Side-chain preferences of a minibinder against the ferric uptake regulation protein

An arginine projecting from a target helix was the most distinctive residue of this site, since in the starting model it met both the backbone and a nonpolar side chain of the binder. The target was the ferric uptake regulation protein from Alphaproteobacteria, and the binder was a helical minibinder of 81 residues. Every structure and binding outcome described here came from computation, and none from experiment.

Target sequence: MTSLEALCVQRGLRLTEHRRIVLEVLEAADDHPCVREIHRRAADGHRIGIATVYRTLNTLVEAGLVKRQAFPDGKAHYERAGRPSHPHLIDVATGTIVEIDDVGLESLLEQEARKLGYNLVDYSLKLFARSR

Starting binder sequence: RIKELEREVKERFGENGLDDFFEVVDDIMAAGARIPDEEEFIALGKRILEENLPKDLAELGFLLFRAMVEELFREEAEEAQ

Predicted complex (target, then binder):
């Protein structure tokens, strides 16, 4: 059983070829691509239609293997679950998204979860702000 | 076929028109995420496209959407075998 098969089984999913293709694209990604970009990357080595990518992503999100994020550009963006979360700051006046890279925040959240008797698995944080 | 229709949308309505189409497709795919019937899903998509896009773009966009859904159902059937 491959490591991807084990992840899927843990979440109640069978690892299909389509699910494998999409998960591999997201595993290799340094960013959080939208559906059209995920499809472009997947189609570079496989025969897979864009609607199939949509349906596969929806299934993976429901299972908790992939996270969907809404961006002000009107497009949904995706990343695999278990990738380090990056807080996002949204400028309320412009809709601009600023990535926040703060490893101290993640360590703090891990410590708080440990105080409660838990190992932190994931978090999501959006800040809404206005430029000075 | 799908690439040809996508190119035609871009040629007639620009990149903005293609972006508008895919923003509506995002909504359709979310609304129909659990619809197992191909014809029911195509009909849902037609209605949402017509309600949210200019008439000419919705008409060409529907041809593209239908081709995408037909491909989806073929690929799901192939994977199940």
């Amino acid at each position: 059983m491959t490591s991807l098969e084990a992840l899927c089984v843990q979440r109640g999913l069978r690892l299909t070829e389509h699910r494998r293709i999409v998960l591999e694209v997201l595993e290799a990604a340094d960013d959080h691509p939208c559906v059209r970009e995920i499809h472009r990357r997947a189609a570079d080595g496989h025969r897979i239609g864009i609607a199939t990518v949509y349906r596969t992503l929806n299934t993976l999100v429901e299972a908790g293997l992939v996270k969907r994020q809404a961006f002000p550009d009107g497009k949904a963006h995706y990343e695999r679950a278990g990738r380090p979360s990056h807080p996002h700051l949204i400028d309320v006046a412009t809709g601009t998204i600023v990535e926040i890279d703060d490893v101290g925040l993640e360590s703090l959240l891990e410590q708080e979860a440990r105080k409660l008797g838990y190992n932190l698995v994931d978090y999501s944080l959006k800040l809404f702000a206005r430029s000075r | 076929r799908i690439k040809e229709l996508e190119r035609e949308v871009k040629e007639r309505f620009g990149e903005n028109g293609l972006d508008d189409f895919f923003e509506v497709v995002d909504d359709i795919m979310a609304a129909g995420a659990r619809i197992p019937d191909e014809e029911e899903f195509i009909a849902l998509g037609k209605r949402i496209l017509e309600e949210n896009l200019p008439k000419d773009l919705a008409e060409l966009g529907f041809l593209l959407f239908r081709a995408m859904v037909e491909e989806l159902f073929r690929e799901e059937a192939e994977e199940a075998q």

At the start, the binder's second helix lay across target Arg36, Ile50, Ala51 and Tyr54, and the following loop reached target Arg55 and Glu62. Its fourth helix ran past target Ile48 to Thr52, touched Arg55, and ended beside target Thr16 to His18. All swaps were made in the binder, and each variant was compared with the baseline, the best design up to that point.

The first variant combined aspartate 19 to histidine with proline 36 to arginine. Asp19, in the second helix, had formed a salt bridge with target Arg36, while Pro36, in the loop, had no consistent contact. The pair was annotated as probably a better binder and became the baseline. His19 only grazed target Asp73 and Lys75, and the binder's new arginine lay near the like charge of target Arg55. These contacts did not explain the gain, and neither swap could be credited alone.

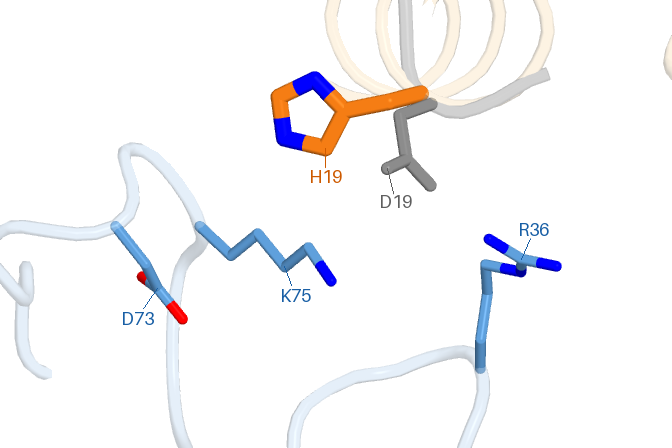
Aspartate 19 to histidine, with the old side chain in gray, the new one in orange, and target Arg36, Asp73 and Lys75 in blue. Here and below, any dashes link polar atoms that lie close in one sampled model; the text counts only contacts that most of the models share.

Alanine 30 to isoleucine changed a second-helix residue that had made no lasting contact with the target. Owing to this swap, the complex was predicted to strengthen, and Ile30 was carried forward. It rested against target Arg68, while binder Asp26 gained a hydrogen bond to the backbone of target Ala76 and binder Ala33 met target Asn58. The larger side chain probably reached the nonpolar stem of the arginine across a gap that alanine could not span.

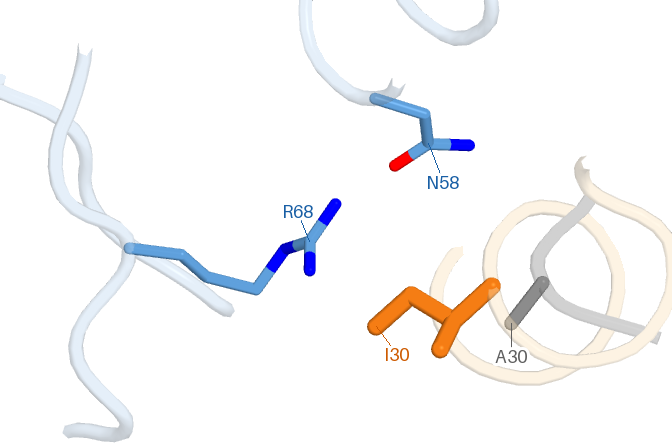
Alanine 30 to isoleucine, with target Asn58 and Arg68.

Glutamate 71 to serine shortened a fourth-helix residue that had lain against target Gly49. Under this swap, predicted binding was worse, and the baseline stood. Ser71 held no steady contact. Glycine leaves its backbone exposed, and serine was presumably too short to cover it.

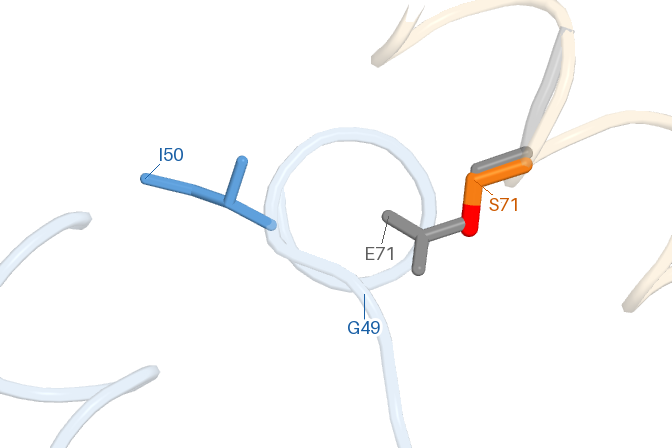
Glutamate 71 to serine, with target Gly49 and Ile50.

Histidine 19 to aspartate was paired with glutamate 75 to lysine. In the baseline, His19 touched target Lys75 and hydrogen-bonded to the backbone of target Asp73. Binder Glu75, in the fourth helix, lay against target Ile48 and hydrogen-bonded to target Thr52 and the Gly49 backbone. When the pair was modeled, the complex was severely destabilized, and both swaps were dropped. The binder could no longer be placed reliably. Lysine cannot accept hydrogen bonds as a carboxylate does, which made position 75 the likelier cause, although it was not tested alone.

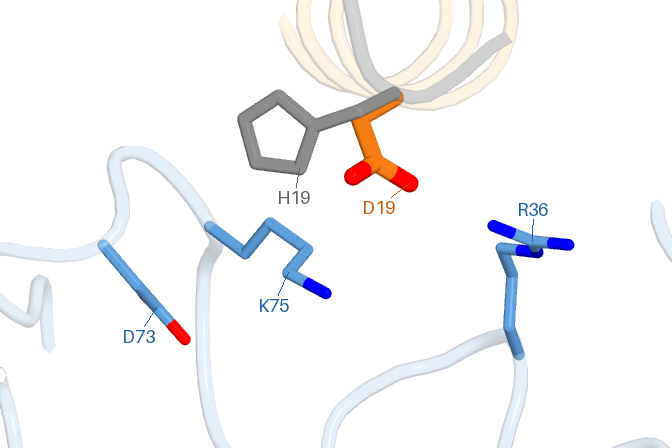
Histidine 19 to aspartate, laid onto the earlier design's pose, with target Arg36, Asp73 and Lys75.

Phenylalanine 73 to tyrosine added a hydroxyl to a fourth-helix ring that had only brushed target Arg55. The prediction marked it as probably a neutral change, and it was not kept. Tyr73 formed a hydrogen bond with that arginine, but the bond may have done little more than replace one to water.

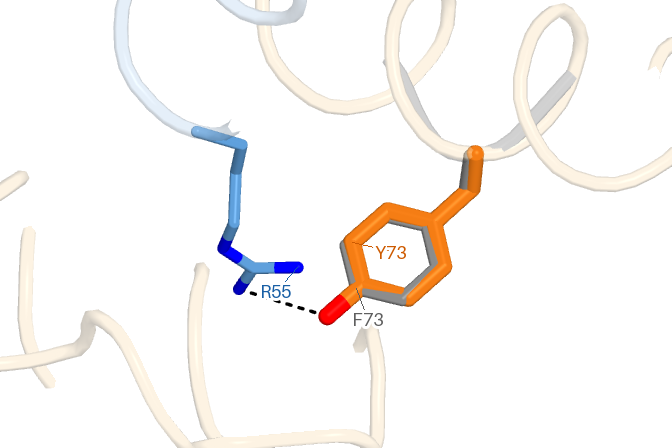
Phenylalanine 73 to tyrosine, with target Arg55.

Leucine 72 to alanine and glutamate 79 to phenylalanine were made together in the fourth helix. Leu72 had nestled against target Ala51, Thr52 and Arg55, and Glu79 had hydrogen-bonded to target Thr16 and His18 and to the backbone of Glu17 and His18. With these swaps the modeled complex weakened, and the baseline was retained. Ala72 no longer reached target Arg55, and Phe79 merely skimmed target Glu17. Binder Phe73 and Glu76 now lay against Arg55, but the backbone hydrogen bonds to it from binder Gly32 and Ile35 disappeared. Either the lost leucine bulk or the lost carboxylate could have been responsible.

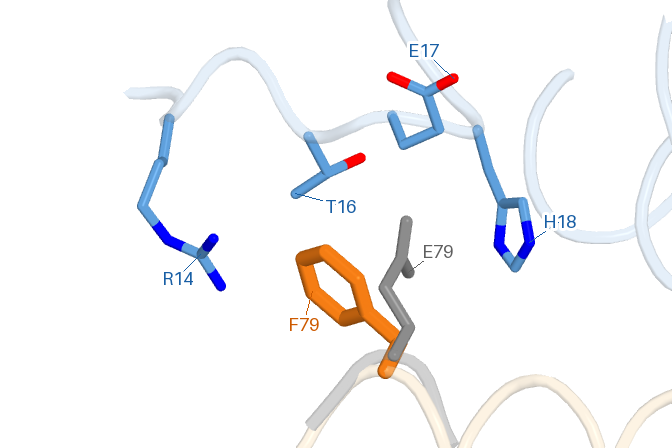
Glutamate 79 to phenylalanine, with target Arg14, Thr16, Glu17 and His18.

Glutamate 71 to histidine and leucine 72 to isoleucine altered neighbors that had covered, respectively, target Gly49 and the patch of target Ala51, Thr52 and Arg55. Under this pair, binding was predicted to be far worse, and neither swap was kept. No dependable arrangement of the complex emerged. Isoleucine branches closer to the backbone than leucine and may have fitted poorly, but its effect could not be separated from that of the histidine.

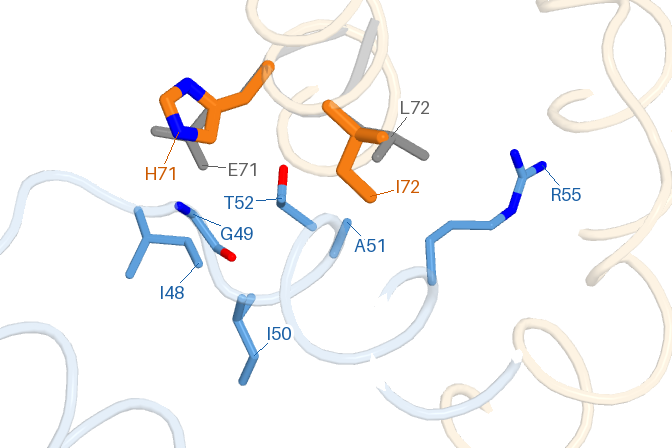
Glutamate 71 to histidine and leucine 72 to isoleucine, laid onto the earlier design's pose, with target Ile48 to Thr52 and Arg55.

Aspartate 26 to lysine came with methionine 29 to valine in the second helix. Both original residues had leaned on target Tyr54. Asp26 also hydrogen-bonded to that tyrosine and to the backbone of target Ala76, while Met29 touched target Ala51 and bonded through its backbone to target Asn58. When these swaps were modeled, the complex was greatly destabilized, and the baseline stayed. The binder's position was too uncertain to assign contacts. Losing the hydrogen-bond acceptor, the long methionine or both plausibly undid the fit around the tyrosine.

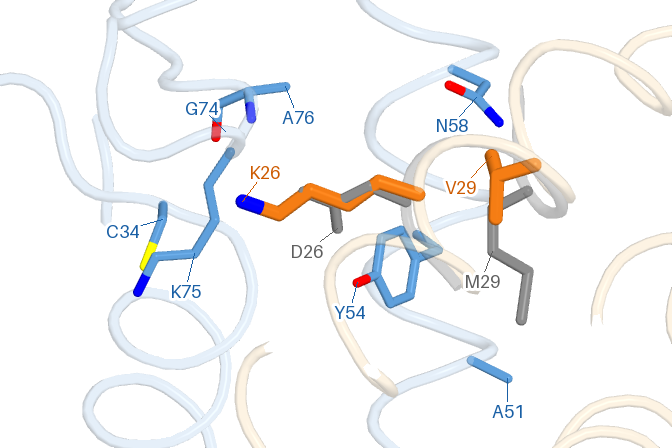
Aspartate 26 to lysine and methionine 29 to valine, laid onto the earlier design's pose, with target residues including Ala51, Tyr54, Asn58 and Ala76.

Phenylalanine 22 to tyrosine modified a second-helix ring that sat against target Arg36 and Ile50. This swap was annotated as probably neutral for predicted binding and was not adopted. Tyr22 kept the same partners, suggesting that the ring did the work and the hydroxyl added little.

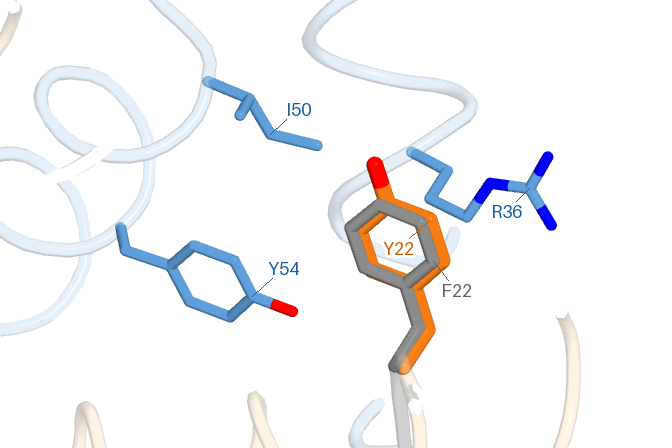
Phenylalanine 22 to tyrosine, with target Arg36, Ile50 and Tyr54.

Phenylalanine 22 to tryptophan enlarged the same ring beside target Arg36 and Ile50. The complex was predicted to hold about as before, so Phe22 remained. Trp22 again met both residues. The surface apparently had room for a larger aromatic group but offered it nothing more.

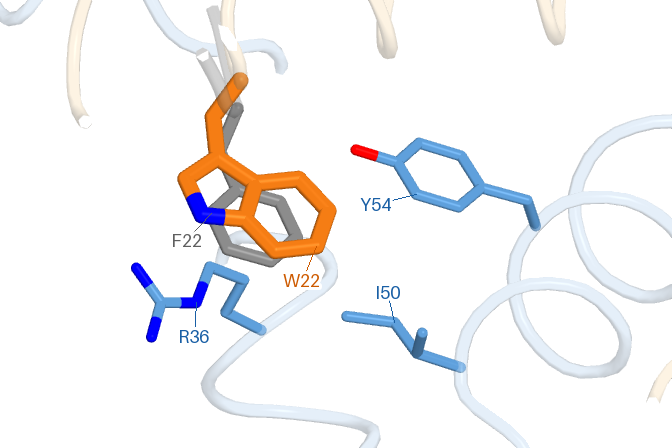
Phenylalanine 22 to tryptophan, with target Arg36, Ile50 and Tyr54.

Glutamate 23 to lysine reversed the charge of a second-helix residue that had touched target Gly74. Under this swap, predicted binding was better, and Lys23 joined the baseline. It lay along both Gly74 and Lys75 of the target. The broader contact may have helped, as may the removal of a negative charge near target Asp73, although no salt bridge to that residue was seen.

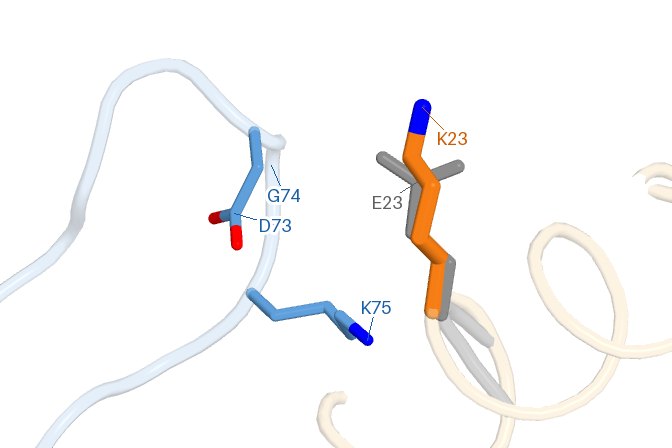
Glutamate 23 to lysine, with target Asp73, Gly74 and Lys75.

Leucine 72 to valine changed only the residue facing target Ala51, Thr52 and Arg55. When it was modeled, the complex was strongly destabilized, and leucine was retained. Val72 touched the same residues, but binder Gly32 lost its backbone hydrogen bond to target Arg55, and binder Glu71 and Glu75 lost their packing against target Gly49 and Ile48, respectively. Shape probably mattered more than size alone, since both variants with a side chain branched next to the backbone fell further than the one containing alanine.

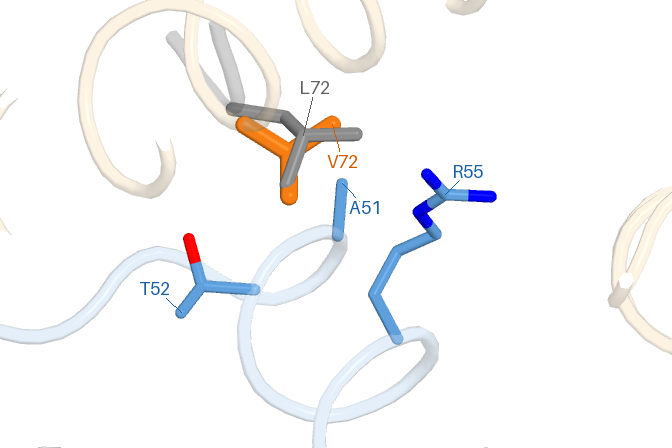
Leucine 72 to valine, with target Ala51, Thr52 and Arg55.

Methionine 68 to valine was combined with glutamate 76 to proline in the fourth helix. Met68 had rested on target Ile50, and Glu76 formed a salt bridge with target Arg55 in the baseline. The prediction labeled this a far worse binder, and it was set aside. The binder shifted, bringing Val68 to target Ala51 and Glu79 into a salt bridge with target Arg19. Pro76 scarcely reached target Arg55, binder Gly32 and Ile35 lost their backbone bonds to it, and binder Met29 left target Ala51. Proline may have distorted the helix while removing the charge, though the shorter valine could also have contributed.

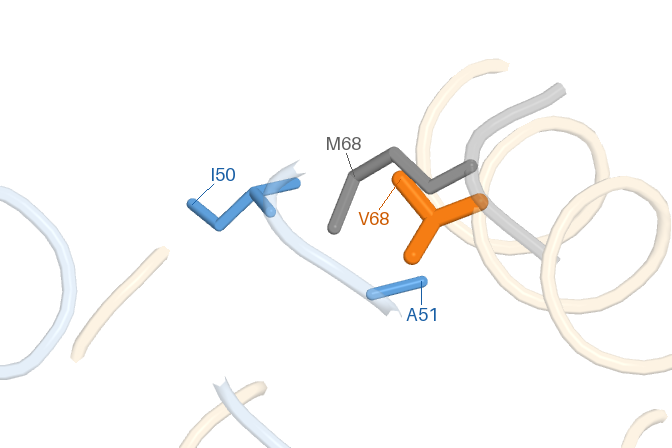
Methionine 68 to valine, with target Ile50 and Ala51.

Phenylalanine 41 to tyrosine altered a third-helix residue at the fringe of target Arg55. The modeled complex stayed about as stable as before, and the swap was not kept. Tyr41 remained equally peripheral. Binder Ala33 gained a backbone hydrogen bond to target Arg55 and binder Glu78 a salt bridge with target Arg47, whereas binder His19, Phe22 and Val25 parted from target Lys75, Ile50 and Tyr54, respectively. The gains and losses may have canceled.

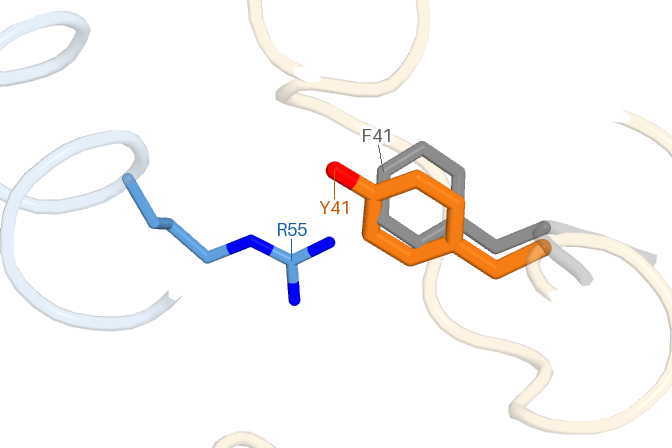
Phenylalanine 41 to tyrosine, with target Arg55.

Phenylalanine 22 to proline replaced the aromatic ring lying on target Arg36 and Ile50. Under this swap, computed binding was worse, and the baseline was unchanged. Pro22 made only glancing contact with target Arg36 and Tyr54, and binder His19 left target Lys75, although binder Ala33 gained a backbone bond to target Arg55. Since both aromatic replacements had been tolerated, the likely causes were the missing flat surface and proline's strain on the helix.

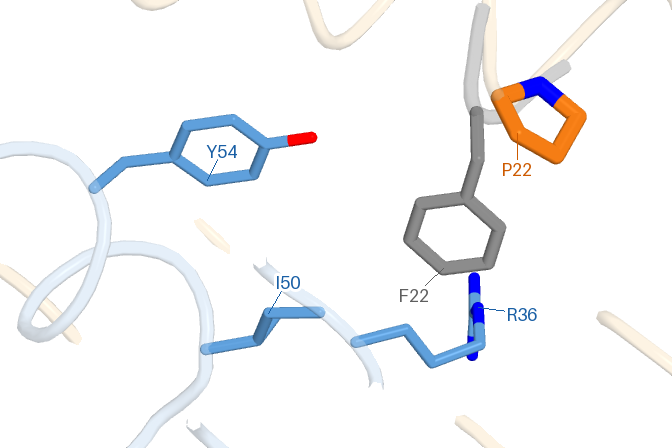
Phenylalanine 22 to proline, with target Arg36, Ile50 and Tyr54.

Histidine 19 to aspartate was next paired with phenylalanine 41 to leucine. His19 had lain against target Lys75, and Phe41 had only grazed target Arg55. When the pair was modeled, the complex was stabilized, and this variant became the baseline. Asp19 formed salt bridges with target Arg36 and Lys75, while Leu41 stayed marginal. Binder Glu15 replaced Glu6 as a partner of target Arg36, binder Met29 left target Ala51, and binder Gly32 lost its bond to target Arg55. A carboxylate between basic residues offered a plausible explanation, but Leu41 may also have acted through the binder's own packing, and position 19 was never changed alone.

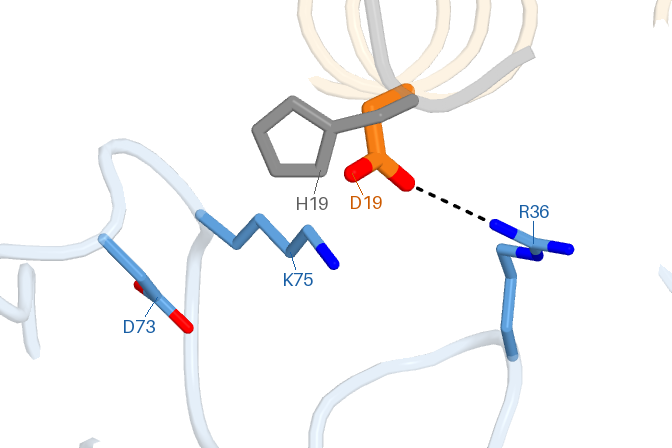
Histidine 19 to aspartate, with target Arg36, Asp73 and Lys75.

Isoleucine 35 to valine trimmed a loop residue whose backbone hydrogen-bonded to target Arg55. It was annotated as probably a neutral change and was not carried forward. The valine kept the bond, as expected for a contact that did not use the side chain.

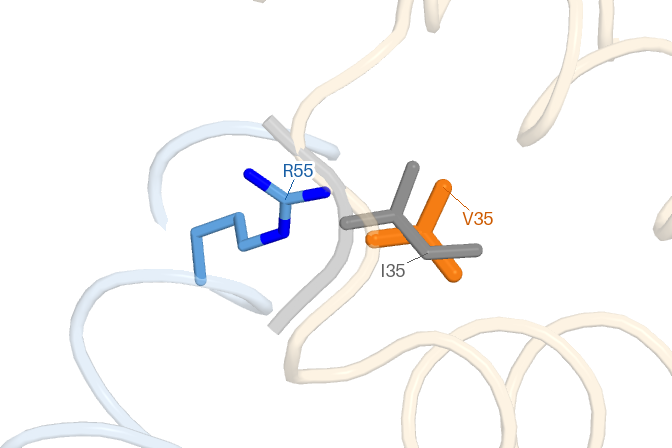
Isoleucine 35 to valine, with target Arg55.

Phenylalanine 22 to tyrosine was repeated on the newer baseline, where the ring still met target Arg36 and Ile50. The predicted strength of the complex was essentially unchanged, and Phe22 stayed. Tyr22 preserved both contacts, again suggesting indifference to the hydroxyl.

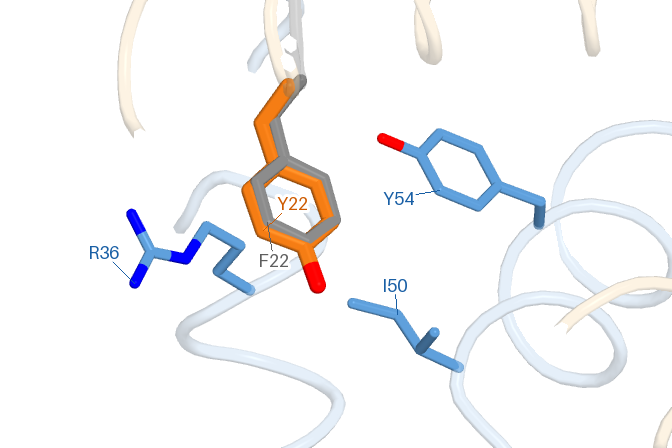
Phenylalanine 22 to tyrosine, with target Arg36, Ile50 and Tyr54.

Aspartate 26 to glutamate lengthened the acid that hydrogen-bonded to target Tyr54 and the backbone of target Ala76. Under this swap, predicted binding was about the same, and aspartate was retained. Glu26 touched both residues and kept the backbone bond, but hydrogen-bonded to target Tyr78 in place of Tyr54. Binder Phe22 gained a backbone bond to target Tyr54, and binder Glu6 a salt bridge with target Arg36. One polar arrangement seemed to substitute for another.

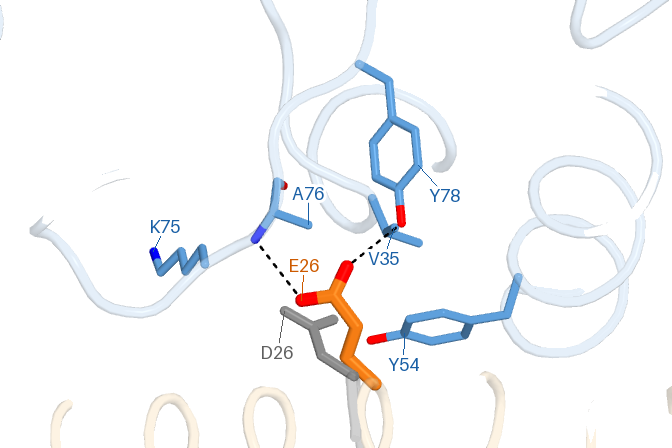
Aspartate 26 to glutamate, with target Val35, Tyr54, Lys75, Ala76 and Tyr78.

The best design overall was the variant that introduced Leu41 and restored Asp19. It differed from the start by glutamate 23 to lysine, alanine 30 to isoleucine, proline 36 to arginine and phenylalanine 41 to leucine. It was predicted to bind far better than the starting design, and its interface was modeled with confidence.

Final binder sequence: RIKELEREVKERFGENGLDDFFKVVDDIMIAGARIRDEEELIALGKRILEENLPKDLAELGFLLFRAMVEELFREEAEEAQ

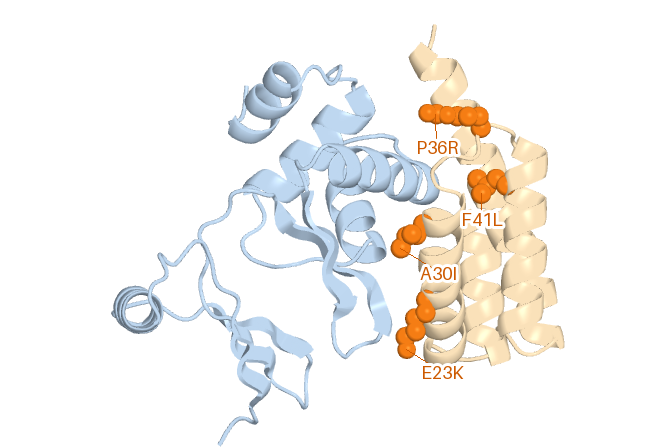
The whole final complex, with the target in pale blue, the binder in pale orange and the side chains that differ from the start as orange spheres.

Along the binder's second helix, the predictions favored an aromatic ring at position 22 against target Arg36 and Ile50, and an acid of either length at 26 with methionine at 29 around target Tyr54. Isoleucine at 30, reaching target Arg68, and lysine at 23, beside target Gly74 and Lys75, were the only gains traced to single swaps. Aspartate at 19 appeared to suit target Arg36 and Lys75, but its support, like that for binder Arg36 and Leu41, came only from paired swaps.

Along the fourth helix, the predictions favored leucine at 72 against target Ala51, Thr52 and Arg55, and the reach of glutamate at 71 over target Gly49. Paired swaps suggested keeping methionine at 68 for target Ile50, and glutamates at 75, 76 and 79 for target Thr52, Arg55 and the Thr16 to His18 segment, respectively. Added ring hydroxyls brought no predicted benefit. The features to avoid were those of the poorer variants: valine or isoleucine at 72, a short side chain at 71, lysine in place of the acids at 26 and 75, and proline within either contacting helix.